Client: What is the target, and where does the binder sit?

Consultant: It is a DsrE family protein from Desulfovibrio. The binder, a nanobody, is modelled against a patch of helices, strands and loops. Every structure and binding effect discussed here is computed, not measured.

Client: Here is the target: MQPDTERQPEKLCIIWSSRDPEVARNLVFMYGGNALPKGWWKEVTLVVWGPSQQMLAFDAATRKELSLLQERGVHIIACRACAERYNLTAVLEEMGLEVDYVGAFFTSVLKSPEWSSVTF

And the starting nanobody, numbered sequentially like the target: QVQLQESGGGLVQAGGSLRLSCAASGYTFIIYEMGWYRQAPGKEREFVAAILRLGSAKYADSVKGRFTISRDNAKNTVYLQMNSLKPEDTAVYYCAARVQFRPRELYWGQGTQVTVSS

This is the structural model for those sequences.
């Protein structure tokens, strides 16, 4: 198997898990916000998965940053399974965020030569 | 401002099939849910089916097993395959969409008539 020599991914999946606002600002929003405008990737999907949902639900500045990423073409999805565990599904949906089960999608990302993924 | 264009309505005999389509156009933004509602004469508009970008779908109990919703994200188009049609399915069918970060806004098409004759 020669995965590195056959792989030329054009799509990026960012898993945003950390509730640390410095990770959000300096890693997730900075790289995610530049990836499409700079032409580094043809498609970017940001999955809000884990404790990041707790920060997002209670921080208006973070909500504004996510809307800016969406305006730049980043696809944003919150993990429904995590939202159910945190009892945040209604809050995330009320802010207008897509909330869906992401396990099958992420599995397809990990198995596809078209995708790279990174977790923050 | 999302613009929604339905097609595929018409007259069909009971037991028959129709396929509705709805294409979304307008401003650049992400439509995360698309679906169908229907309104029969003298009744309130009712939910039929909806689908999210990753394919999770919901159906009204009255159409489960007979209707299938699907989506082509590259075309921003949703489809409703309606099988085993009954006279009770007669209605104007409206495409609907939701856009990220505008949770209170449903965007509507103008509707397409479906008539199921005995």
């Amino acid at each position: 198997m020669q995965p590195d020599t056959e792989r030329q991914p054009e799509k990026l999946c960012i898993i945003w898990s950390s509730r640390d606002p410095e990770v959000a600002r300096n890693l997730v929003f900075m790289y995610g916000g530049n990836a499409l405008p700079k032409g580094w990737w043809k498609e970017v999907t940001l999955v809000v998965w884990g404790p990041s949902q707790q920060m997002l639900a209670f921080d208006a500045a973070t909500r504004k940053e996510l809307s800016l990423l969406q305006e730049r073409g980043v696809h944003i999805i919150a993990c429904r399974a995590c939202a159910e565990r945190y009892n945040l599904t209604a809050v995330l949906e009320e802010m207008g965020l897509e909330v869906d089960y992401v396990g099958a999608f992420f599995t397809s990302v990990l198995k596809s030569p078209e995708w790279s993924s990174v977790t923050f | 401002q999302v613009q929604l264009q339905e097609s595929g309505g018409g007259l069909v005999q009971a037991g028959g099939s129709l396929r509705l389509s709805c294409a979304a156009s307008g401003y650049t933004f992400i439509i995360y849910e698309m679906g169908w509602y229907r309104q029969a004469p003298g009744k309130e508009r009712e939910f039929v089916a909806a689908i999210l970008r990753l394919g999770s779908a919901k159906y009204a109990d009255s159409v489960k097993g007979r209707f299938t919703i699907s989506r082509d994200n590259a075309k921003n188009t949703v489809y409703l395959q309606m099988n085993s049609l009954k006279p009770e399915d007669t209605a104007v069918y409206y495409c609907a969409a939701r856009v990220q970060f505008r949770p209170r806004e449903l965007y509507w098409g103008q509707g397409t008539q479906v008539t199921v004759s005995s």

The first candidate has tyrosine in place of Leu54 and glycine in place of Ser56, in CDR2. Leucine packs against target Ile77 and Phe105; serine hydrogen-bonds to target Asp100. Better or worse?

Consultant: Neither; predicted binding is similar, so the start remains the current lead. Tyrosine keeps the packing and hydrogen-bonds to target Thr45, while glycine's backbone takes over the Asp100 bond.

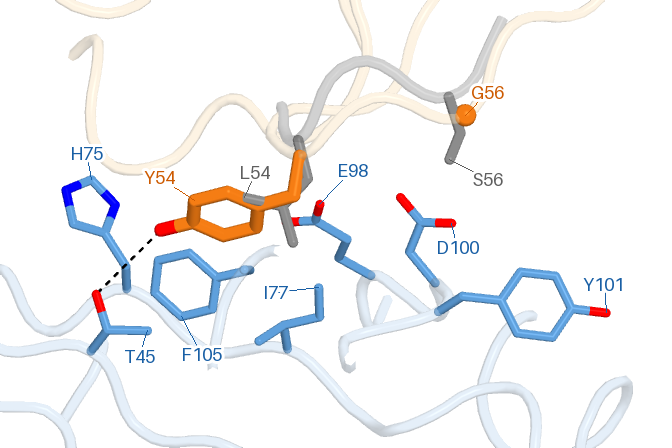
Tyr54 and Gly56 near Thr45, Ile77, Asp100 and Phe105, with old side chains gray, new ones orange and target residues blue. Throughout, dashed lines are the polar contacts of just the one model drawn; only those that persist from model to model count as bonds in the text.

Client: Next, phenylalanine in place of Ile30 in CDR1, and tyrosine in place of Phe101 in CDR3. Ile30 touches target Gln70 and His75. Phe101 lies against target Leu66, Ser67, Gln70 and Leu97, bonding backbone to backbone with Gly96. True or false: binding stays about equal?

Consultant: False; it is predicted to worsen. Phe30 touches target Gly73 instead, and Tyr101 retains only Gln70. The hydroxyl may suit that leucine-lined spot poorly, though either mutation could be responsible.

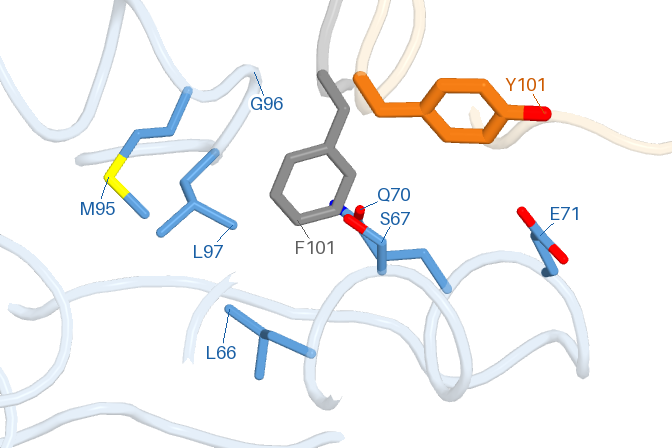
Tyrosine in place of Phe101, near target Leu66, Gln70 and Leu97.

Client: Classify lysine in place of Arg53 with arginine in place of Leu54. Arg53 hydrogen-bonds to target His75 and the Ile76 backbone and forms a salt bridge with Glu98; Leu54 covers Ile77 and Phe105.

Consultant: Strongly affinity-reducing, by prediction, with no reliable pose. Lysine offers fewer hydrogen bonds, and a charge at 54 plausibly clashes with its nonpolar surroundings.

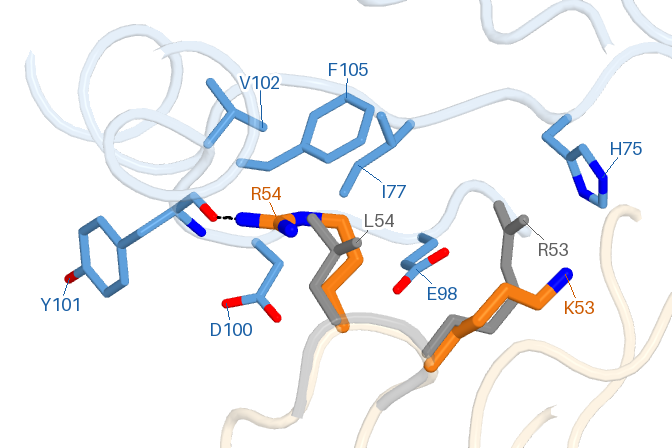
Lys53 and Arg54, near target His75, Ile77, Glu98 and Phe105.

Client: Would glutamine in place of Ile30, with tryptophan in place of Arg53, be preferred? That alters the Gln70 and His75 contacts and removes the Glu98 salt bridge.

Consultant: Yes, it is predicted to bind better and becomes the current lead. Gln30 touches target Gln70. Trp53 spreads over target His75, Ile77 and Phe105, its backbone bonding to Glu98, and binder Phe29 and Tyr32 gain contacts. Broader packing may help, but the credit belongs to the pair.

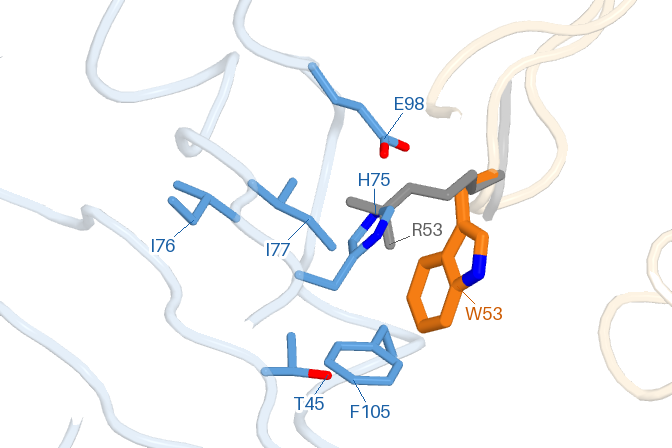
Tryptophan in place of Arg53, near target His75, Ile77 and Phe105.

Client: Now tyrosine in place of Phe29 and serine in place of Tyr32, in CDR1. Phe29 touches target Gly73; Tyr32 covers Gly96, Leu97 and Glu98. Better or worse?

Consultant: Neither, it should be similar, and the current lead stays. Ser32 only grazes Glu98, while Tyr29 keeps Gly73 and adds a backbone bond to target His75, perhaps compensating.

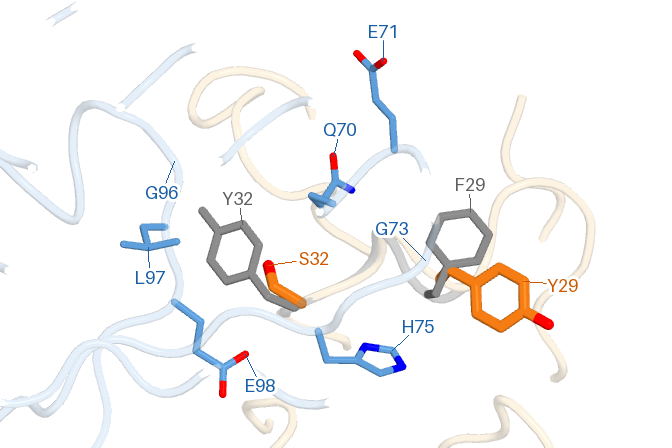
Tyr29 and Ser32, near target Gly73, His75 and Glu98.

Client: Take phenylalanine in place of Leu54 and tyrosine in place of Ser56. Leu54 now touches target Ile77, Asp100 and Phe105, with a backbone bond to Glu98; Ser56 bonds to Asp100. About equal, true or false?

Consultant: False; predicted binding is far worse, and no pose is trustworthy. Two neighboring rings may crowd this spot.

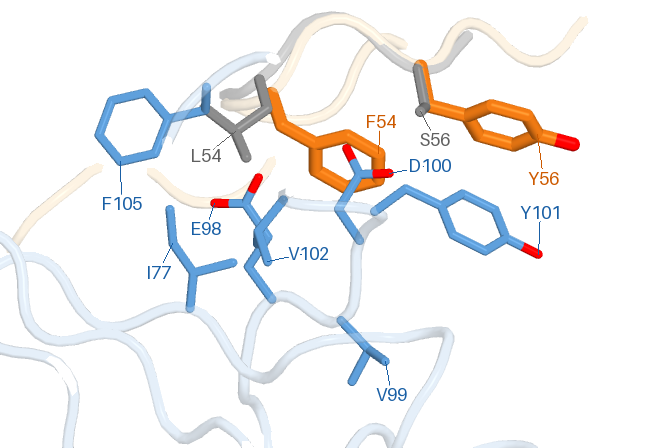
Phe54 and Tyr56 laid onto the earlier pose, near target Ile77, Asp100 and Phe105.

Client: How would you classify glutamine in place of Phe101, whose ring sits among target Leu66, Ser67, Gln70, Ile76 and Leu97?

Consultant: Affinity-reducing, in the model. Gln101 touches only target Glu71, the Gly96 backbone bond disappears, and binder Pro103 loses target Met95. This spot seems to need a nonpolar side chain.

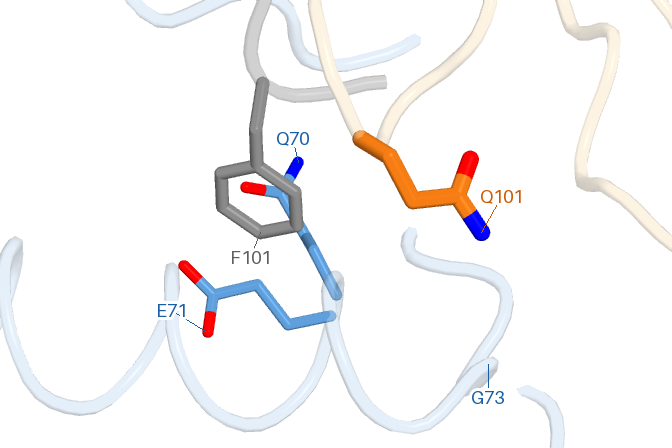
Glutamine in place of Phe101, with the old binder laid onto the new pose, near target Gln70 and Glu71.

Client: Would asparagine in place of Phe29, which rests on target Gly73, be preferred?

Consultant: Yes, predicted binding improves, making it the current lead. Asn29 hydrogen-bonds to the Gly73 backbone, and its own backbone bonds to target His75. Tyr29 also made the latter bond, so the Gly73 bond is the likelier explanation: glycine leaves its backbone accessible to a small amide.

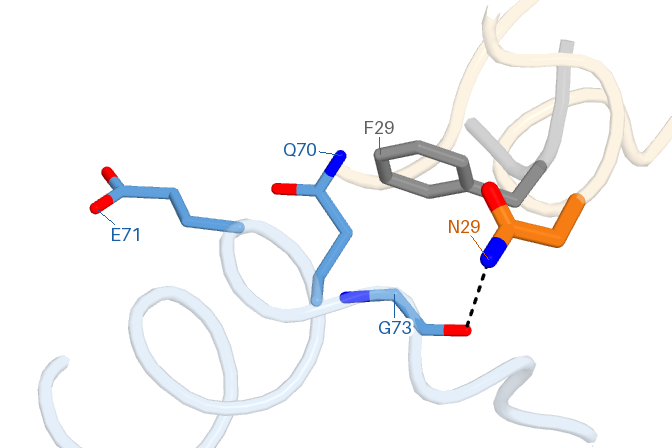
Asparagine in place of Phe29, near target Gln70 and Gly73.

Client: Better or worse with leucine in place of Tyr32, which spans target Gly96 through Glu98?

Consultant: Worse, the prediction says. Leucine misses Gly96, and binder Asn29 and Gln100 lose contacts with target His75. The ring may steady its neighbors, although serine was tolerated here alongside Tyr29.

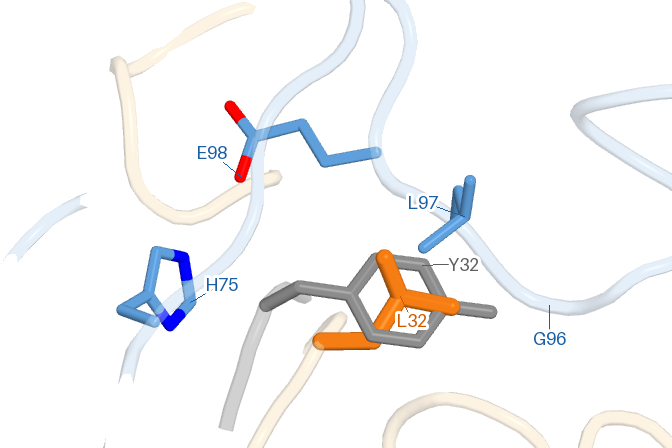
Leucine in place of Tyr32, near target Gly96, Leu97 and Glu98.

Client: Consider threonine in place of that same Tyr32, and lysine in place of Gln100 in CDR3. Gln100 touches target Gln70, His75 and Ile76 and bonds to the Val74 and Ile76 backbones. True or false: roughly equal binding?

Consultant: False; it is expected to be far worse, with no dependable pose. Lysine cannot both donate and accept hydrogen bonds like glutamine, which may matter, as may the lost ring.

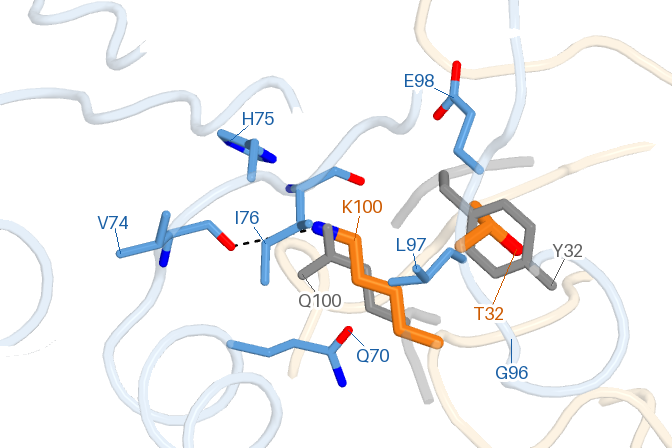
Thr32 and Lys100, near target Val74, Ile76 and Leu97.

Client: Classify aspartate in place of Leu52, a CDR2 residue touching target Glu98.

Consultant: Sharply affinity-reducing, as computed, without a convincing pose. Repulsion from target Glu98 and Asp100 is a plausible cause.

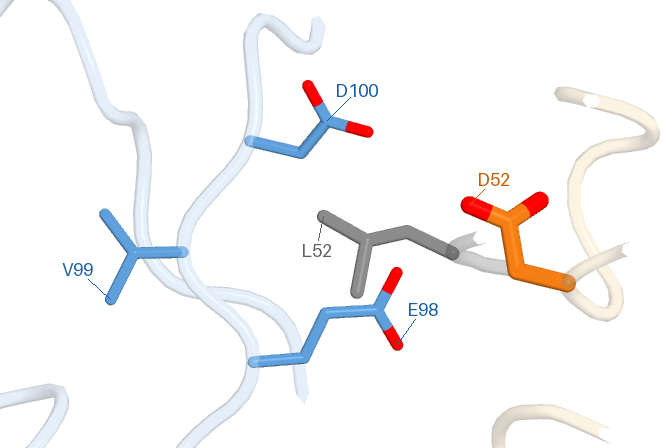
Aspartate in place of Leu52, near target Glu98 and Asp100.

Client: Is histidine in place of Gln30, with tyrosine in place of Leu54, preferable? Gln30 touches target Gln70; Leu54 touches Ile77, Glu98, Asp100 and Phe105.

Consultant: No, the current lead is predicted to bind far better, and this candidate finds no reliable pose. Tyr54 was tolerated beside Arg53 and Gly56, so either His30 or the different neighbors may be responsible.

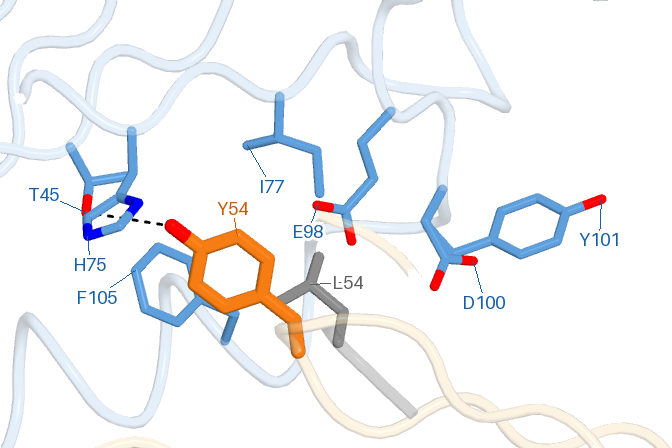
Tyrosine in place of Leu54, near target Ile77, Asp100 and Phe105.

Client: What about arginine in place of Trp53, which covers target His75, Ile77 and Phe105? Better or worse?

Consultant: Neither; predicted binding is similar, so tryptophan stays. Arginine gives up that packing, keeps the backbone bond to target Glu98 and restores the salt bridge. The two seem interchangeable here, so the earlier gain may owe something to Gln30.

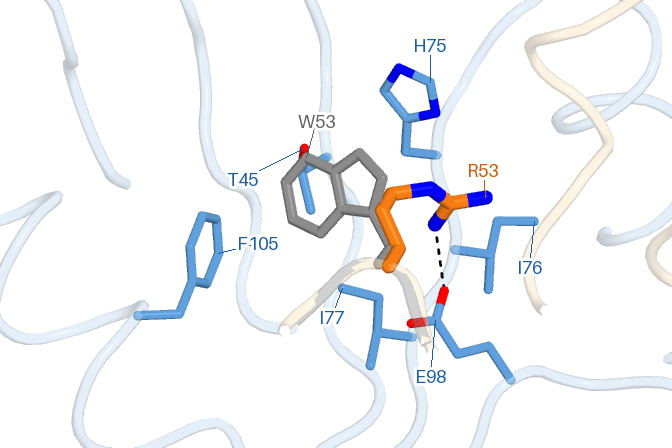
Arginine in place of Trp53, near target His75, Ile77 and Glu98.

Client: Isoleucine in place of Leu52, against target Glu98, leaves binding about equal. True or false?

Consultant: False; modelled binding is far worse. Ile52 touches target Glu98 and Asp100, and binder Gln100 loses His75, which hardly explains so large a drop. Branching next to the backbone might strain the loop.

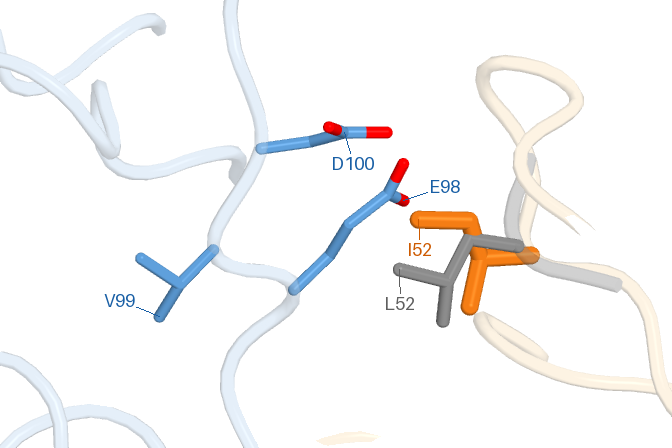
Isoleucine in place of Leu52, near target Glu98 and Asp100.

Client: Classify tyrosine in place of Gln30, at target Gln70, together with isoleucine in place of Leu52, at Glu98.

Consultant: Heavily affinity-reducing, by prediction, with no credible pose. Ile52 alone was already damaging, so this says little about Tyr30.

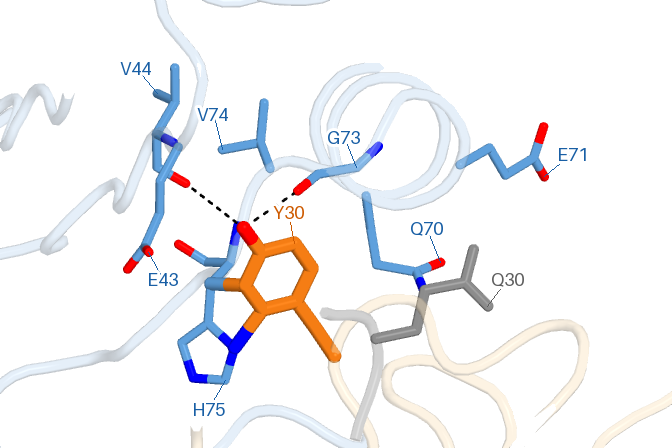
Tyrosine in place of Gln30, near target Gln70 and Gly73.

Client: Would arginine in place of Leu54, with histidine in place of Phe101, be preferred? Leu54 covers target Ile77 and Phe105; Phe101 reaches Leu66, Ile76, Met95 and Leu97.

Consultant: No, the current lead is far ahead in predicted binding, and this pose is unresolved. Both mutations put polar groups on hydrophobic surface, a likely cost.

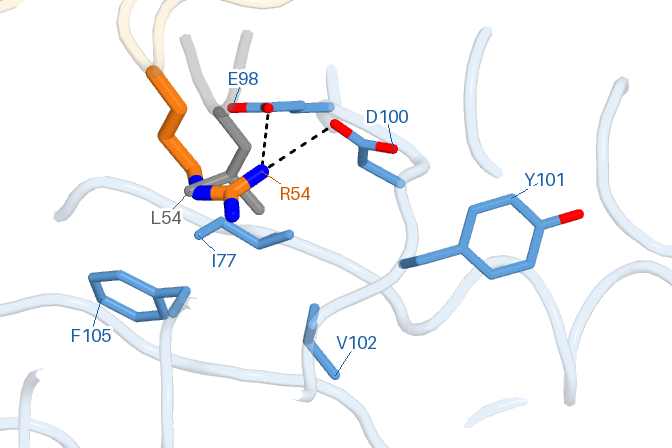
Arginine in place of Leu54, near target Ile77 and Phe105.

Client: And glycine in place of Leu52, at target Glu98, with methionine in place of Phe101, among those same nonpolar residues? Better or worse?

Consultant: Better, according to the prediction, so it becomes the current lead. Gly52 scarcely meets Glu98. Met101 packs against target Leu66, Ser67, Gln70, Met95 and Leu97 and keeps the Gly96 backbone bond. Flexible methionine may fit more easily, or glycine may relieve crowding; their effects cannot be separated.

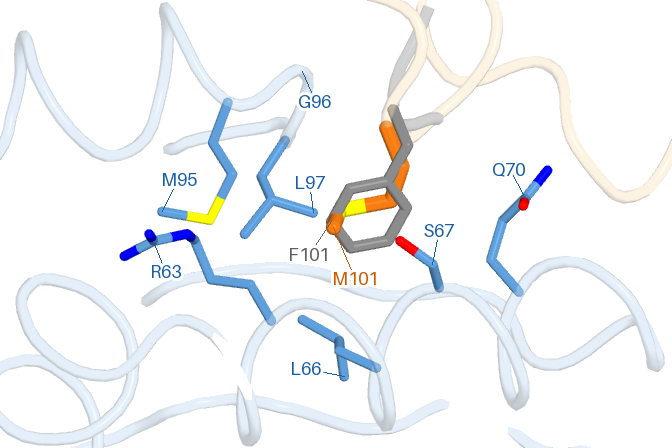
Methionine in place of Phe101, near target Leu66, Met95 and Leu97.

Client: Which design is best overall?

Consultant: That one, carrying Asn29, Gln30, Gly52, Trp53 and Met101. It is predicted to bind far better than the start, with moderate confidence in its interface.

Its sequence is: QVQLQESGGGLVQAGGSLRLSCAASGYTNQIYEMGWYRQAPGKEREFVAAIGWLGSAKYADSVKGRFTISRDNAKNTVYLQMNSLKPEDTAVYYCAARVQMRPRELYWGQGTQVTVSS

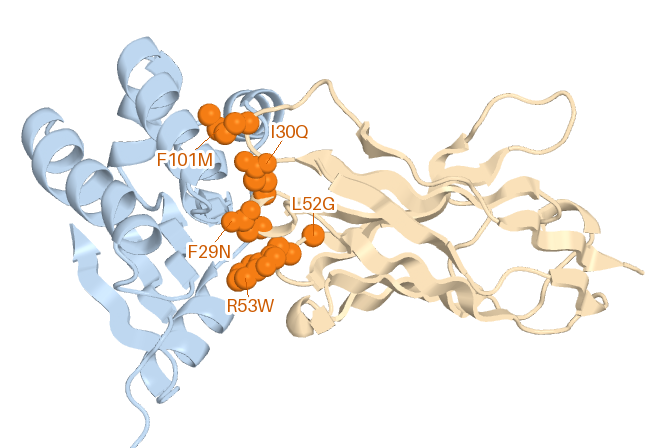
The final complex, target pale blue and binder pale orange, with side chains that differ from the start as orange spheres.

Client: So what does this target want?

Consultant: The predictions favor nonpolar side chains at two spots: methionine or phenylalanine at binder 101 against target Leu66 and Leu97, with binder Pro103 alongside, and leucine at binder 54 against target Ile77 and Phe105. Binder 53 accepts tryptophan for packing or arginine for target Glu98.

They also favor amides at binder 29, 30 and 100, bonding to the target backbone at Gly73, Gln70, and Val74 and Ile76, respectively. Keep binder Tyr32 over target Gly96 through Glu98, a small residue at 56 bonding to target Asp100, and glycine or leucine at 52.

Avoid aspartate or isoleucine at binder 52 and polar groups at 101. Arginine at 54, lysine at 100 and rings at 30 or 56 also look risky, though each appeared only alongside another mutation.